The target was a KfrA N-terminal DNA-binding domain-containing protein from Betaproteobacteria.

Target sequence: MLARLLRRLLGRQRPLPPASPEERARRLIAAIDAGGIPLNPIALNRLARELGLEVSRQARPEETVARIRALVARL

Starting minibinder: SWGEYNVYMLNMIKMLEKIERESPEMREEARKLRELLENLKEKKEFIPREDFREIAEVYREIVLKASHKVDKEAVEEAIKEYKSVMKLLDQ

Predicted structure:
């Protein structure tokens, strides 16, 4: 169980191609819609700031995702 | 809430560190899972719910196998937390 988990999760660490903040936002929203659990609030906040949002470090991740989703829907 | 998943992630790391110190039998397995969790926190923006479920299941087995070497209260709290996260994952 542990060995299979390690192979599966560590084997998926291939680097993604560089992408615009807008494309990374679309990928993030698609992953969340597929059931993904966001684990890295620092990366989330960085993406939001790259999109032009003002984000407090105390902001809840759910709020930040909702703001990104609204922004992406307008693209 | 996703904050609950992140708190559980941190709690698993802390308990695995305890198991690494206190259970020679489970030390290597606990280290491997802890290092995976730290890597996921550092390098991944998200994890699928089913992967999180499998992580929690592996963690539970390590805790149970280490249970005779770790204080009873810590084991009981870890199992209580596991049950709570599984309910959260089932929503």
């Amino acid at each position: 169980m542990l060995a299979r988990l390690l192979r599966r999760l560590l084997g998926r660490q291939r680097p993604l191609p560089p992408a615009s903040p807008e494309e990374r936002a679309r990928r993030l929203i698609a992953a969340i819609d597929a059931g993904g659990i966001p684990l890295n609030p620092i990366a989330l906040n960085r993406l939001a700031r790259e999109l032009g949002l003002e984000v407090s470090r105390q902001a809840r991740p759910e709020e930040t995702v909702a703001r990104i989703r609204a922004l992406v829907a307008r693209l | 809430s996703w904050g609950e998943y992140n708190v559980y992630m941190l709690n698993m790391i802390k308990m695995l560190e305890k198991i690494e110190r206190e259970s020679p039998e489970m030390r290597e397995e606990a280290r491997k899972l802890r290092e995976l969790l730290e890597n996921l926190k550092e390098k991944k923006e998200f994890i699928p719910r089913e992967d999180f479920r499998e992580i929690a299941e592996v963690y539970r087995e390590i805790v149970l196998k280490a249970s005779h070497k770790v204080d009873k209260e810590a084991v009981e709290e870890a199992i209580k937390e596991y049950k709570s996260v599984m309910k959260l994952l089932d929503q």

All structures and binding changes described here were computed predictions, not measurements.

## Step 1: Lys32, Leu36 and Ile47

The starting binder, the first template, received Lys32 to Leu, Leu36 to Tyr and Ile47 to Phe. Lys32 and Leu36 had rested on the target's leucine-rich N-terminal helix, while Ile47, in a loop, paired backbones with target Ile37 and touched Leu39. The predicted effect was negative. No reliable pose emerged to show which replacement was responsible.

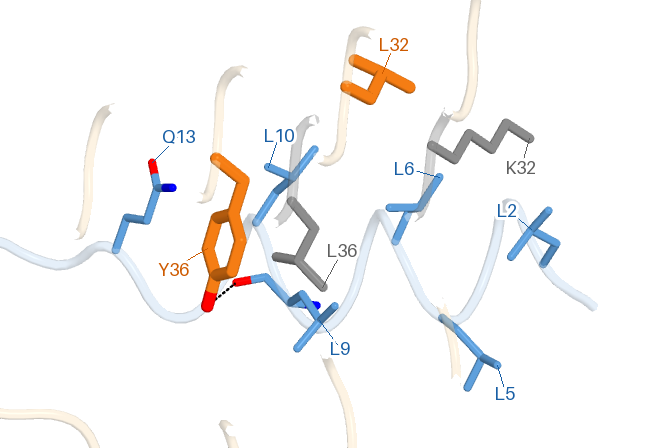
Leu36 to Tyr and Lys32 to Leu (old gray, new orange), with target Leu2, Leu5, Leu6 and Leu9 in blue. Here and below, any dashes link polar atoms that lie close in one sampled model; some don't hold up in repeat predictions, and the text doesn't count them.

## Step 2: Asn6 and Ile47

Asn6 to Arg came with Ile47 to Leu. Asn6, in helix 1, had hydrogen-bonded to the backbone of target Pro38 and, like Ile47, touched target Leu39. The pair was predicted to stabilize the complex and entered the template. Arg6 bonded to the backbone of target Leu39 and lay against Pro41, while Leu47 kept the isoleucine's contacts. Arginine's reach may have helped, though neither replacement was tested alone.

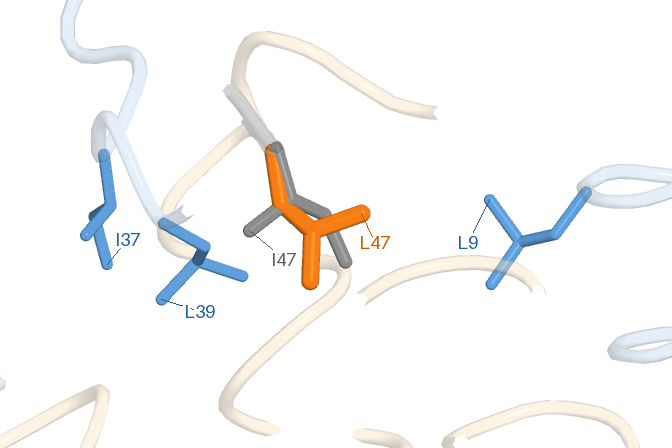
Ile47 to Leu beside target Leu9, Ile37 and Leu39.

## Step 3: Tyr5, Glu42 and Phe52

Next came Tyr5 to Gln, Glu42 to Tyr and Phe52 to His. Both original rings had covered target Ile37, and Glu42 had grazed target Asn40. The predicted effect was strongly negative, with no dependable pose. Polar side chains plausibly made poor partners for the hydrophobic Ile37.

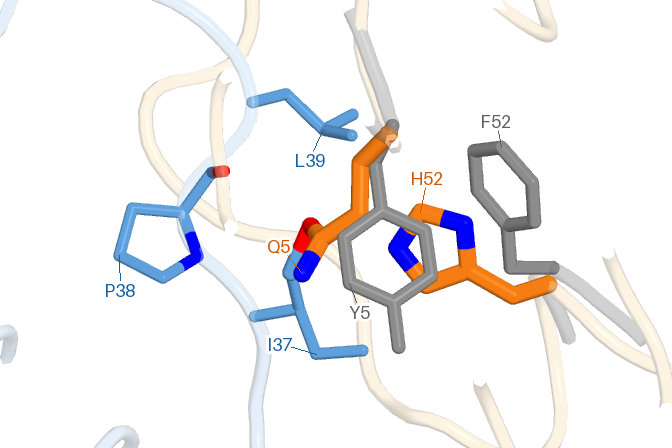
Tyr5 to Gln and Phe52 to His near target Ile37, Pro38 and Leu39.

## Step 4: Tyr5 and Arg6

Tyr5 to Ile and Arg6 to Val altered helix 1 where it met target Ile37, Leu39 and Pro41. Predicted stability hardly moved, and the template stayed. Ile5 still touched target Ile37, but Val6 had no steady partner, suggesting that the arginine's hydrogen bond was dispensable.

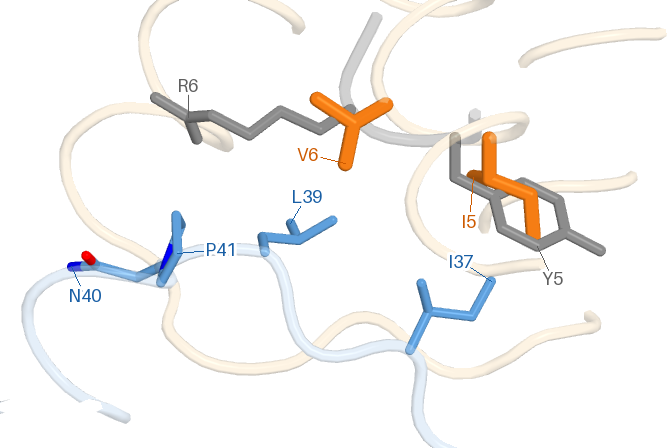
Arg6 to Val and Tyr5 to Ile near target Ile37, Leu39 and Pro41.

## Step 5: Trp2, Leu47 and Arg49

This step combined Trp2 to Ile, Leu47 to Phe and Arg49 to Asn. Trp2 had nestled among target Ile32, Pro38, Pro61, Glu62 and Val65, while Leu47 and Arg49 lined the target loop at Gly35, Ile37 and Leu39. The set was predicted to destabilize the complex greatly. The pose was uncertain, but losing the ring at position 2 was one plausible cause.

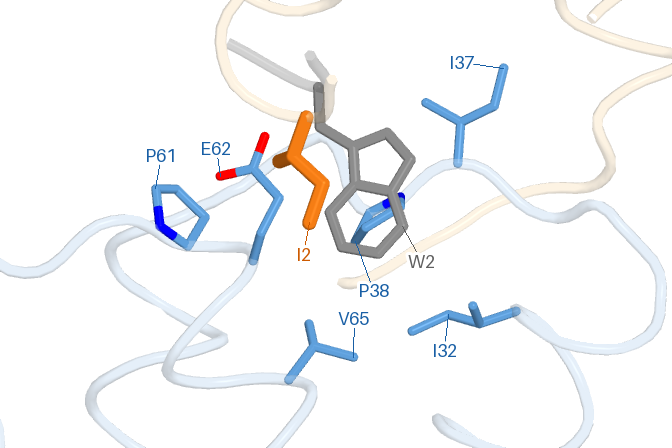
Trp2 to Ile among target Ile32, Pro38, Pro61 and Val65.

## Step 6: Trp2 and Ile55

Trp2 to Phe shrank the ring in that same patch, and Ile55 to Val shortened a helix 3 residue touching target Leu5 and Leu9. The predicted effect was about neutral, leaving the template unchanged. Phe2 retained target Pro38, Pro61 and Glu62, and Val55 retained only Leu5. A smaller ring apparently sufficed against the prolines.

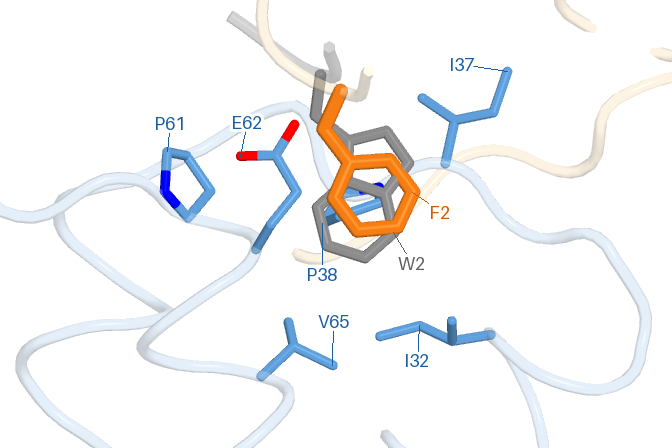
Trp2 to Phe among target Ile32, Pro38, Pro61 and Glu62.

## Step 7: Leu47 and Leu89

Leu47 to Trp was paired with Leu89 to Val. Leu47 had leaned on target Leu39, whereas Leu89, in helix 4, only brushed target Ile37. Together they were predicted to destabilize the complex. Tryptophan may have fitted poorly beside the target loop, but there was no trustworthy pose to check.

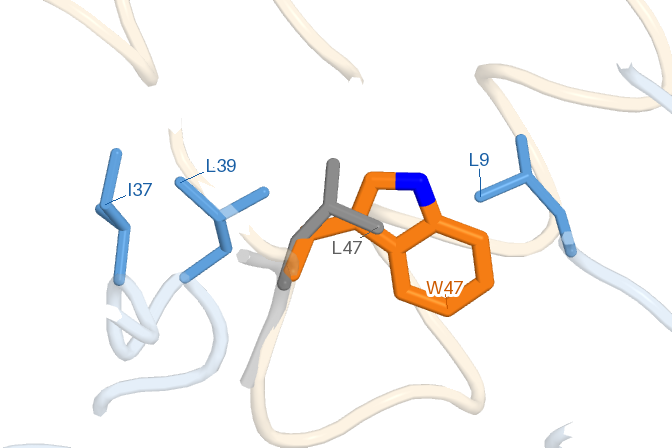
Leu47 to Trp beside target Leu9, Ile37 and Leu39.

## Step 8: Glu29, Glu45 and Ile55

The replacements were Glu29 to Asp, Glu45 to Lys and Ile55 to Val. Glu29 had touched target Leu2, Glu45 had skimmed the target loop, and Ile55 had met target Leu5 and Leu9. The predicted effect was negative. Asp29 kept its contact and Lys45 paired backbones with target Leu39, but Val55 lost target Leu9 and binder Phe52 lost Leu39. Thinner packing perhaps outweighed the added bond.

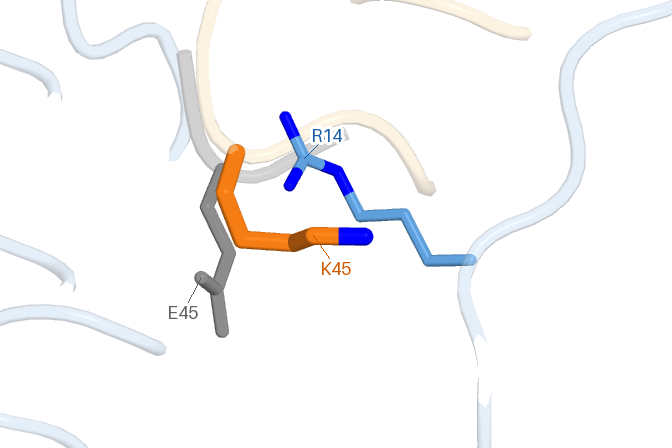
Glu45 to Lys near target Arg14.

## Step 9: Leu47 and Glu54

Leu47 to Met, beside target Leu39, accompanied Glu54 to Leu, which removed salt bridges to target Arg4 and Arg8. Predicted stability was essentially unchanged, and the template was kept. Met47 preserved the loop contacts, and Leu54 lay against target Arg8 and Leu9. The pose shifted, bringing binder Trp2 onto target Asn40, Pro41 and Leu44, so new packing may have offset the lost charge pairs.

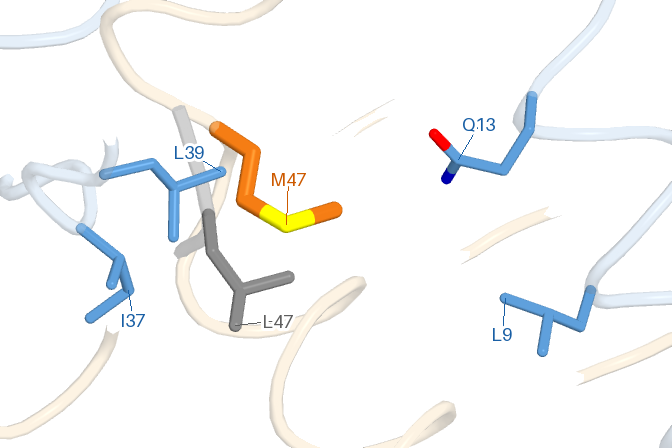
Leu47 to Met beside target Gln13, Ile37 and Leu39.

## Step 10: Phe52 and Glu54

Helix 3 received Phe52 to Leu and Glu54 to Tyr. Phe52 had covered target Ile37 and Leu39, and Glu54 had paired with target Arg4 and Arg8. These changes were predicted to destabilize the complex. Tyr54 hydrogen-bonded to target Arg8, but Leu52 scarcely reached Ile37, and binder helix 2 lost contacts with target Leu2 and Leu5. Poorer hydrophobic burial was a likely cost.

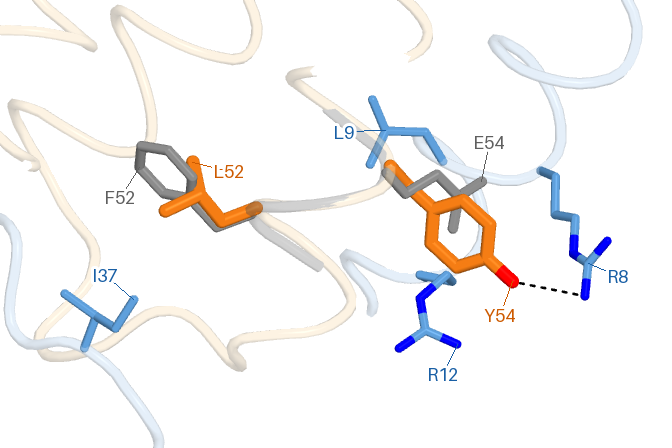
Glu54 to Tyr and Phe52 to Leu near target Arg8, Arg12 and Ile37, with the old binder overlaid on the new pose.

## Step 11: Lys41, Glu45 and Ile55

Lys41 to Val and Glu45 to Lys changed residues lying loosely by target Asn40, while Ile55 to Val trimmed the partner of target Leu5 and Leu9. The predicted effect was negative, and the binder could not be placed reliably. Lys45, shared with step 8, was a suspect, though never isolated.

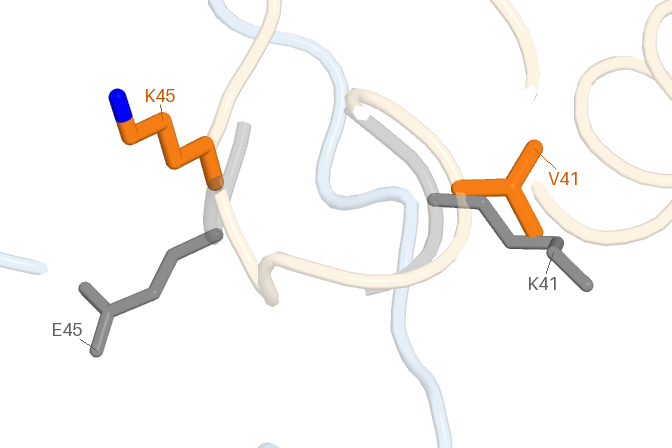
Glu45 to Lys and Lys41 to Val, with no target residue near enough to draw.

## Step 12: Trp2 and Phe46

Trp2 to Ile, facing target Pro38 and Pro61, was combined with Phe46 to Gln, a loop position touching target Ala31. The pair was predicted to destabilize the complex and gave no settled pose. Each replacement removed an aromatic surface, so either could have weakened packing.

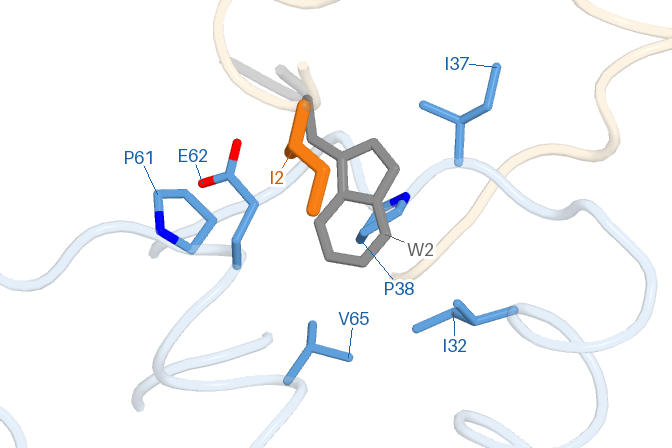
Trp2 to Ile near target Pro38, Pro61 and Glu62.

## Step 13: Trp2, Lys32 and Asp51

Trp2 to Asn, at the target's proline patch, joined Lys32 to Gly and Asp51 to Glu. Lys32 had lain across target Leu2 and Leu6, and Asp51 had formed a salt bridge with target Arg8. The predicted effect was severely negative, with the pose unresolved. Asparagine probably could not replace the ring, and glycine may have loosened helix 2.

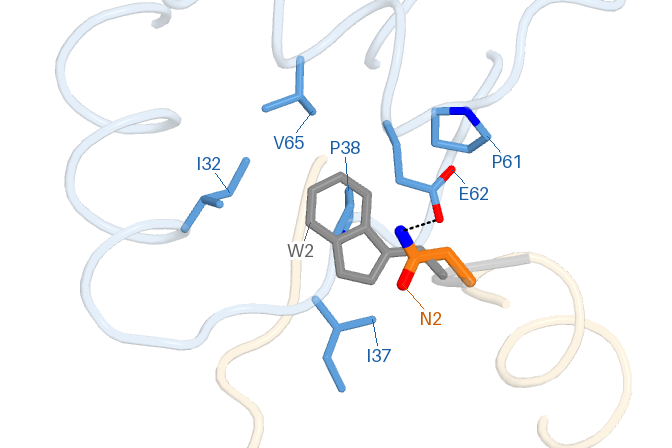
Trp2 to Asn near target Ile32, Pro38 and Pro61.

## Step 14: Phe46 and Leu47

Phe46 to Trp and Leu47 to Tyr enlarged the residues touching target Ala31 and Leu39. Little change in stability was predicted, so the template stood. Trp46 added target Leu28, and Tyr47 hydrogen-bonded to target Gln13 while keeping its backbone pairing. Position 47 could therefore hold a ring, though rearranged contacts along binder helix 2 may have cancelled any gain.

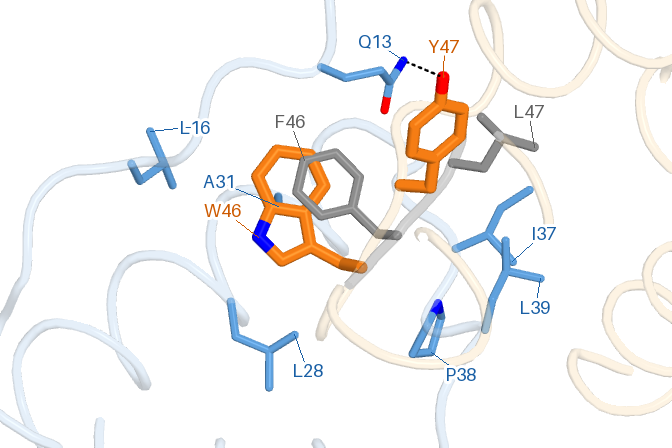
Phe46 to Trp and Leu47 to Tyr near target Gln13, Leu28, Ala31 and Leu39.

## Step 15: Leu33 and Leu47

Leu33 to Glu and Leu47 to His replaced leucines resting on target Leu2 and Leu39, respectively. They were predicted to destabilize the complex sharply. No credible pose resulted, but burying charged or polar groups against leucines is generally costly.

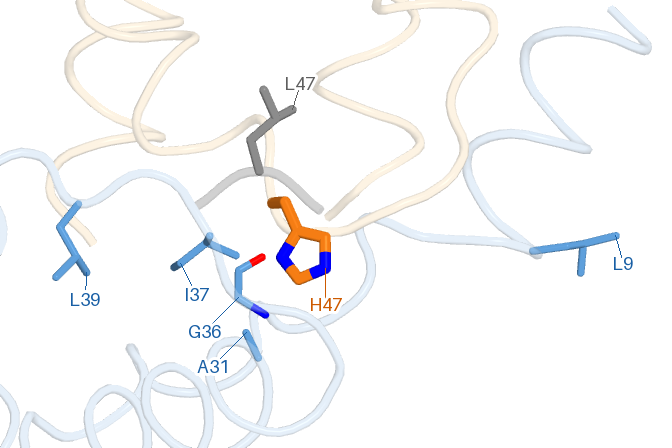
Leu47 to His beside target Leu9, Ile37 and Leu39.

## Step 16: Ser1 and Leu40

Ser1 to Lys and Leu40 to Gln altered marginal contacts, the first with target Arg60 and Glu62, the second with target Leu9. The predicted effect was negative. Gln40 hydrogen-bonded to target Gln13, and the pose shifted, with binder helix 2 trading contacts at target Leu2 and Leu5 for ones at Leu6, Leu10 and Gln13. That alignment may have fitted less well.

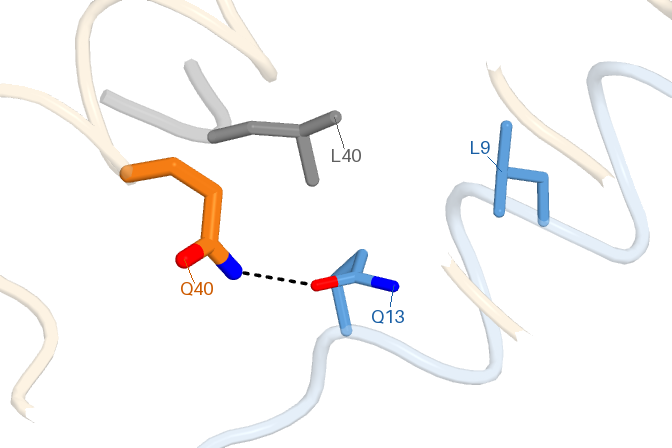
Leu40 to Gln near target Leu9 and Gln13.

## Step 17: Lys32 and Glu45

Lys32 to Met, over target Leu2 and Leu6, came with Glu45 to Trp, at the fringe of the target loop. The combination was predicted to destabilize the complex. Without a reliable pose, the contacts offered no explanation.

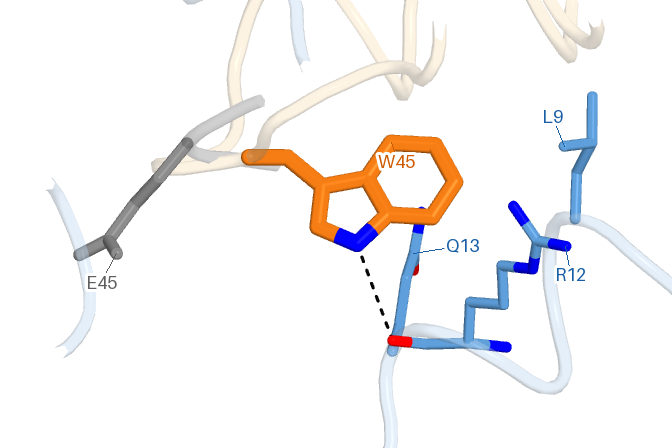
Glu45 to Trp near target Leu9, Arg12 and Gln13.

## Step 18: Trp2 and Phe46

Trp2 to Phe was paired with Phe46 to Pro. Trp2 had occupied the target's proline patch, and Phe46 had touched only target Ala31. The predicted effect was strongly positive, and this became the template.

Phe2 made the same contacts as in step 6, while Pro46 settled against target Leu28, Ala31, Ile32, Gly36, Ile37 and Pro38. Its compact, rigid ring may have shaped the binder loop to this surface. Since Phe2 had brought no gain alongside Val55, proline was the likelier contributor, although the two may have cooperated.

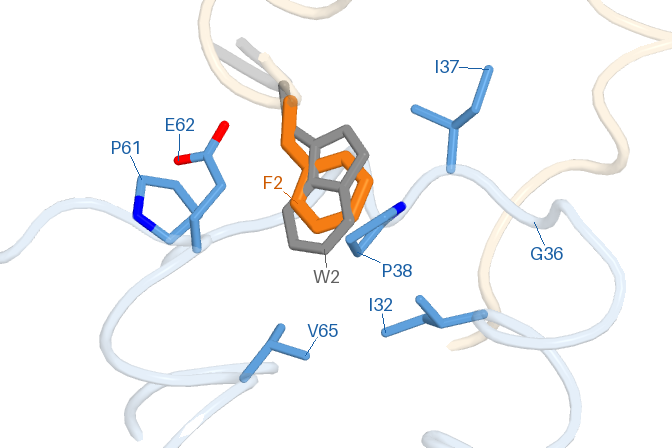
Trp2 to Phe near target Ile32, Pro38, Pro61 and Glu62.

## Step 19: Lys41, Lys44 and Ile55

Lys41 to Val, Lys44 to Asp and Ile55 to Val were made together. Lys41 had grazed target Leu39 and Asn40, Lys44 had touched target Ala43, and Ile55 had met target Leu5. The set was predicted to stabilize the complex and was kept. Both valines preserved the earlier contacts, Asp44 only brushed the target, and binder Phe52 lost target Leu39, so contacts did not explain the gain. Less positive charge may have suited this arginine-rich target.

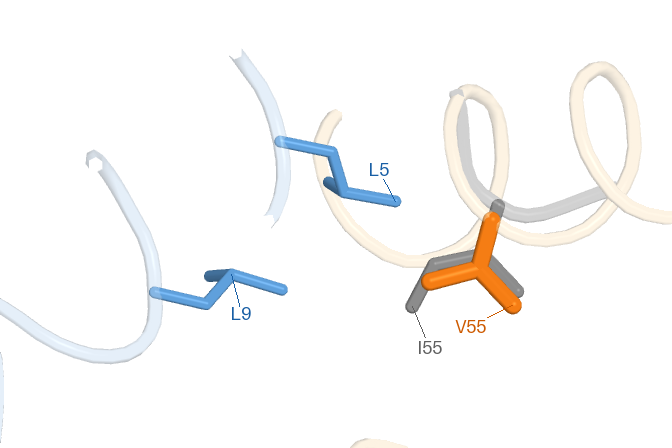
Ile55 to Val beside target Leu5 and Leu9.

## What the predictions favored

The best design came from step 19 and was predicted to form a far more stable complex than the start. It carried Trp2 to Phe, Asn6 to Arg, Lys41 to Val, Lys44 to Asp, Phe46 to Pro, Ile47 to Leu and Ile55 to Val.

Final sequence: SFGEYRVYMLNMIKMLEKIERESPEMREEARKLRELLENLVEKDEPLPREDFREVAEVYREIVLKASHKVDKEAVEEAIKEYKSVMKLLDQ

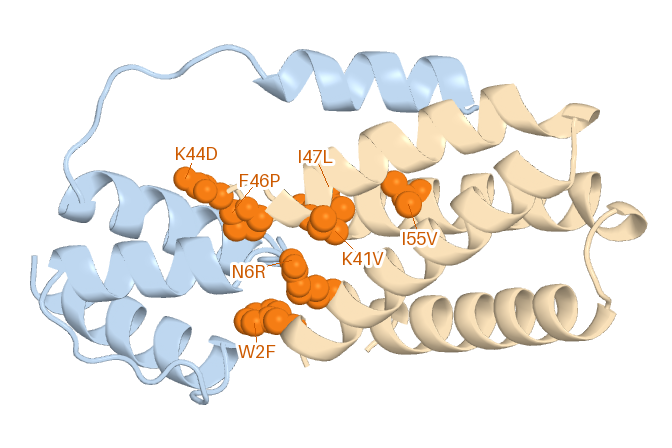
The final complex, with the target pale blue, the binder pale orange and the replaced side chains as orange spheres.

Around the target's Gly35 to Leu39 loop, the predictions favored an aromatic ring at binder position 2, proline at 46, and hydrophobic cover for target Ile37 from positions such as 5. Binder position 47 paired backbones with that loop and carried Leu, with Met and Tyr tolerated. Along the target's N-terminal helix, the favored design packed binder Lys32, Leu33, Leu36, Val55 and Val58 against leucines and offered Asp51 and Glu54 to target Arg8.

The predictions argued against losing the ring at binder position 2, polar replacements at 5, 33 or 52, Lys or Trp at 45, and Phe, Trp or His at 47. Replacing Lys32 also accompanied losses each time. Because every replacement came with others, these cautions rested on combinations.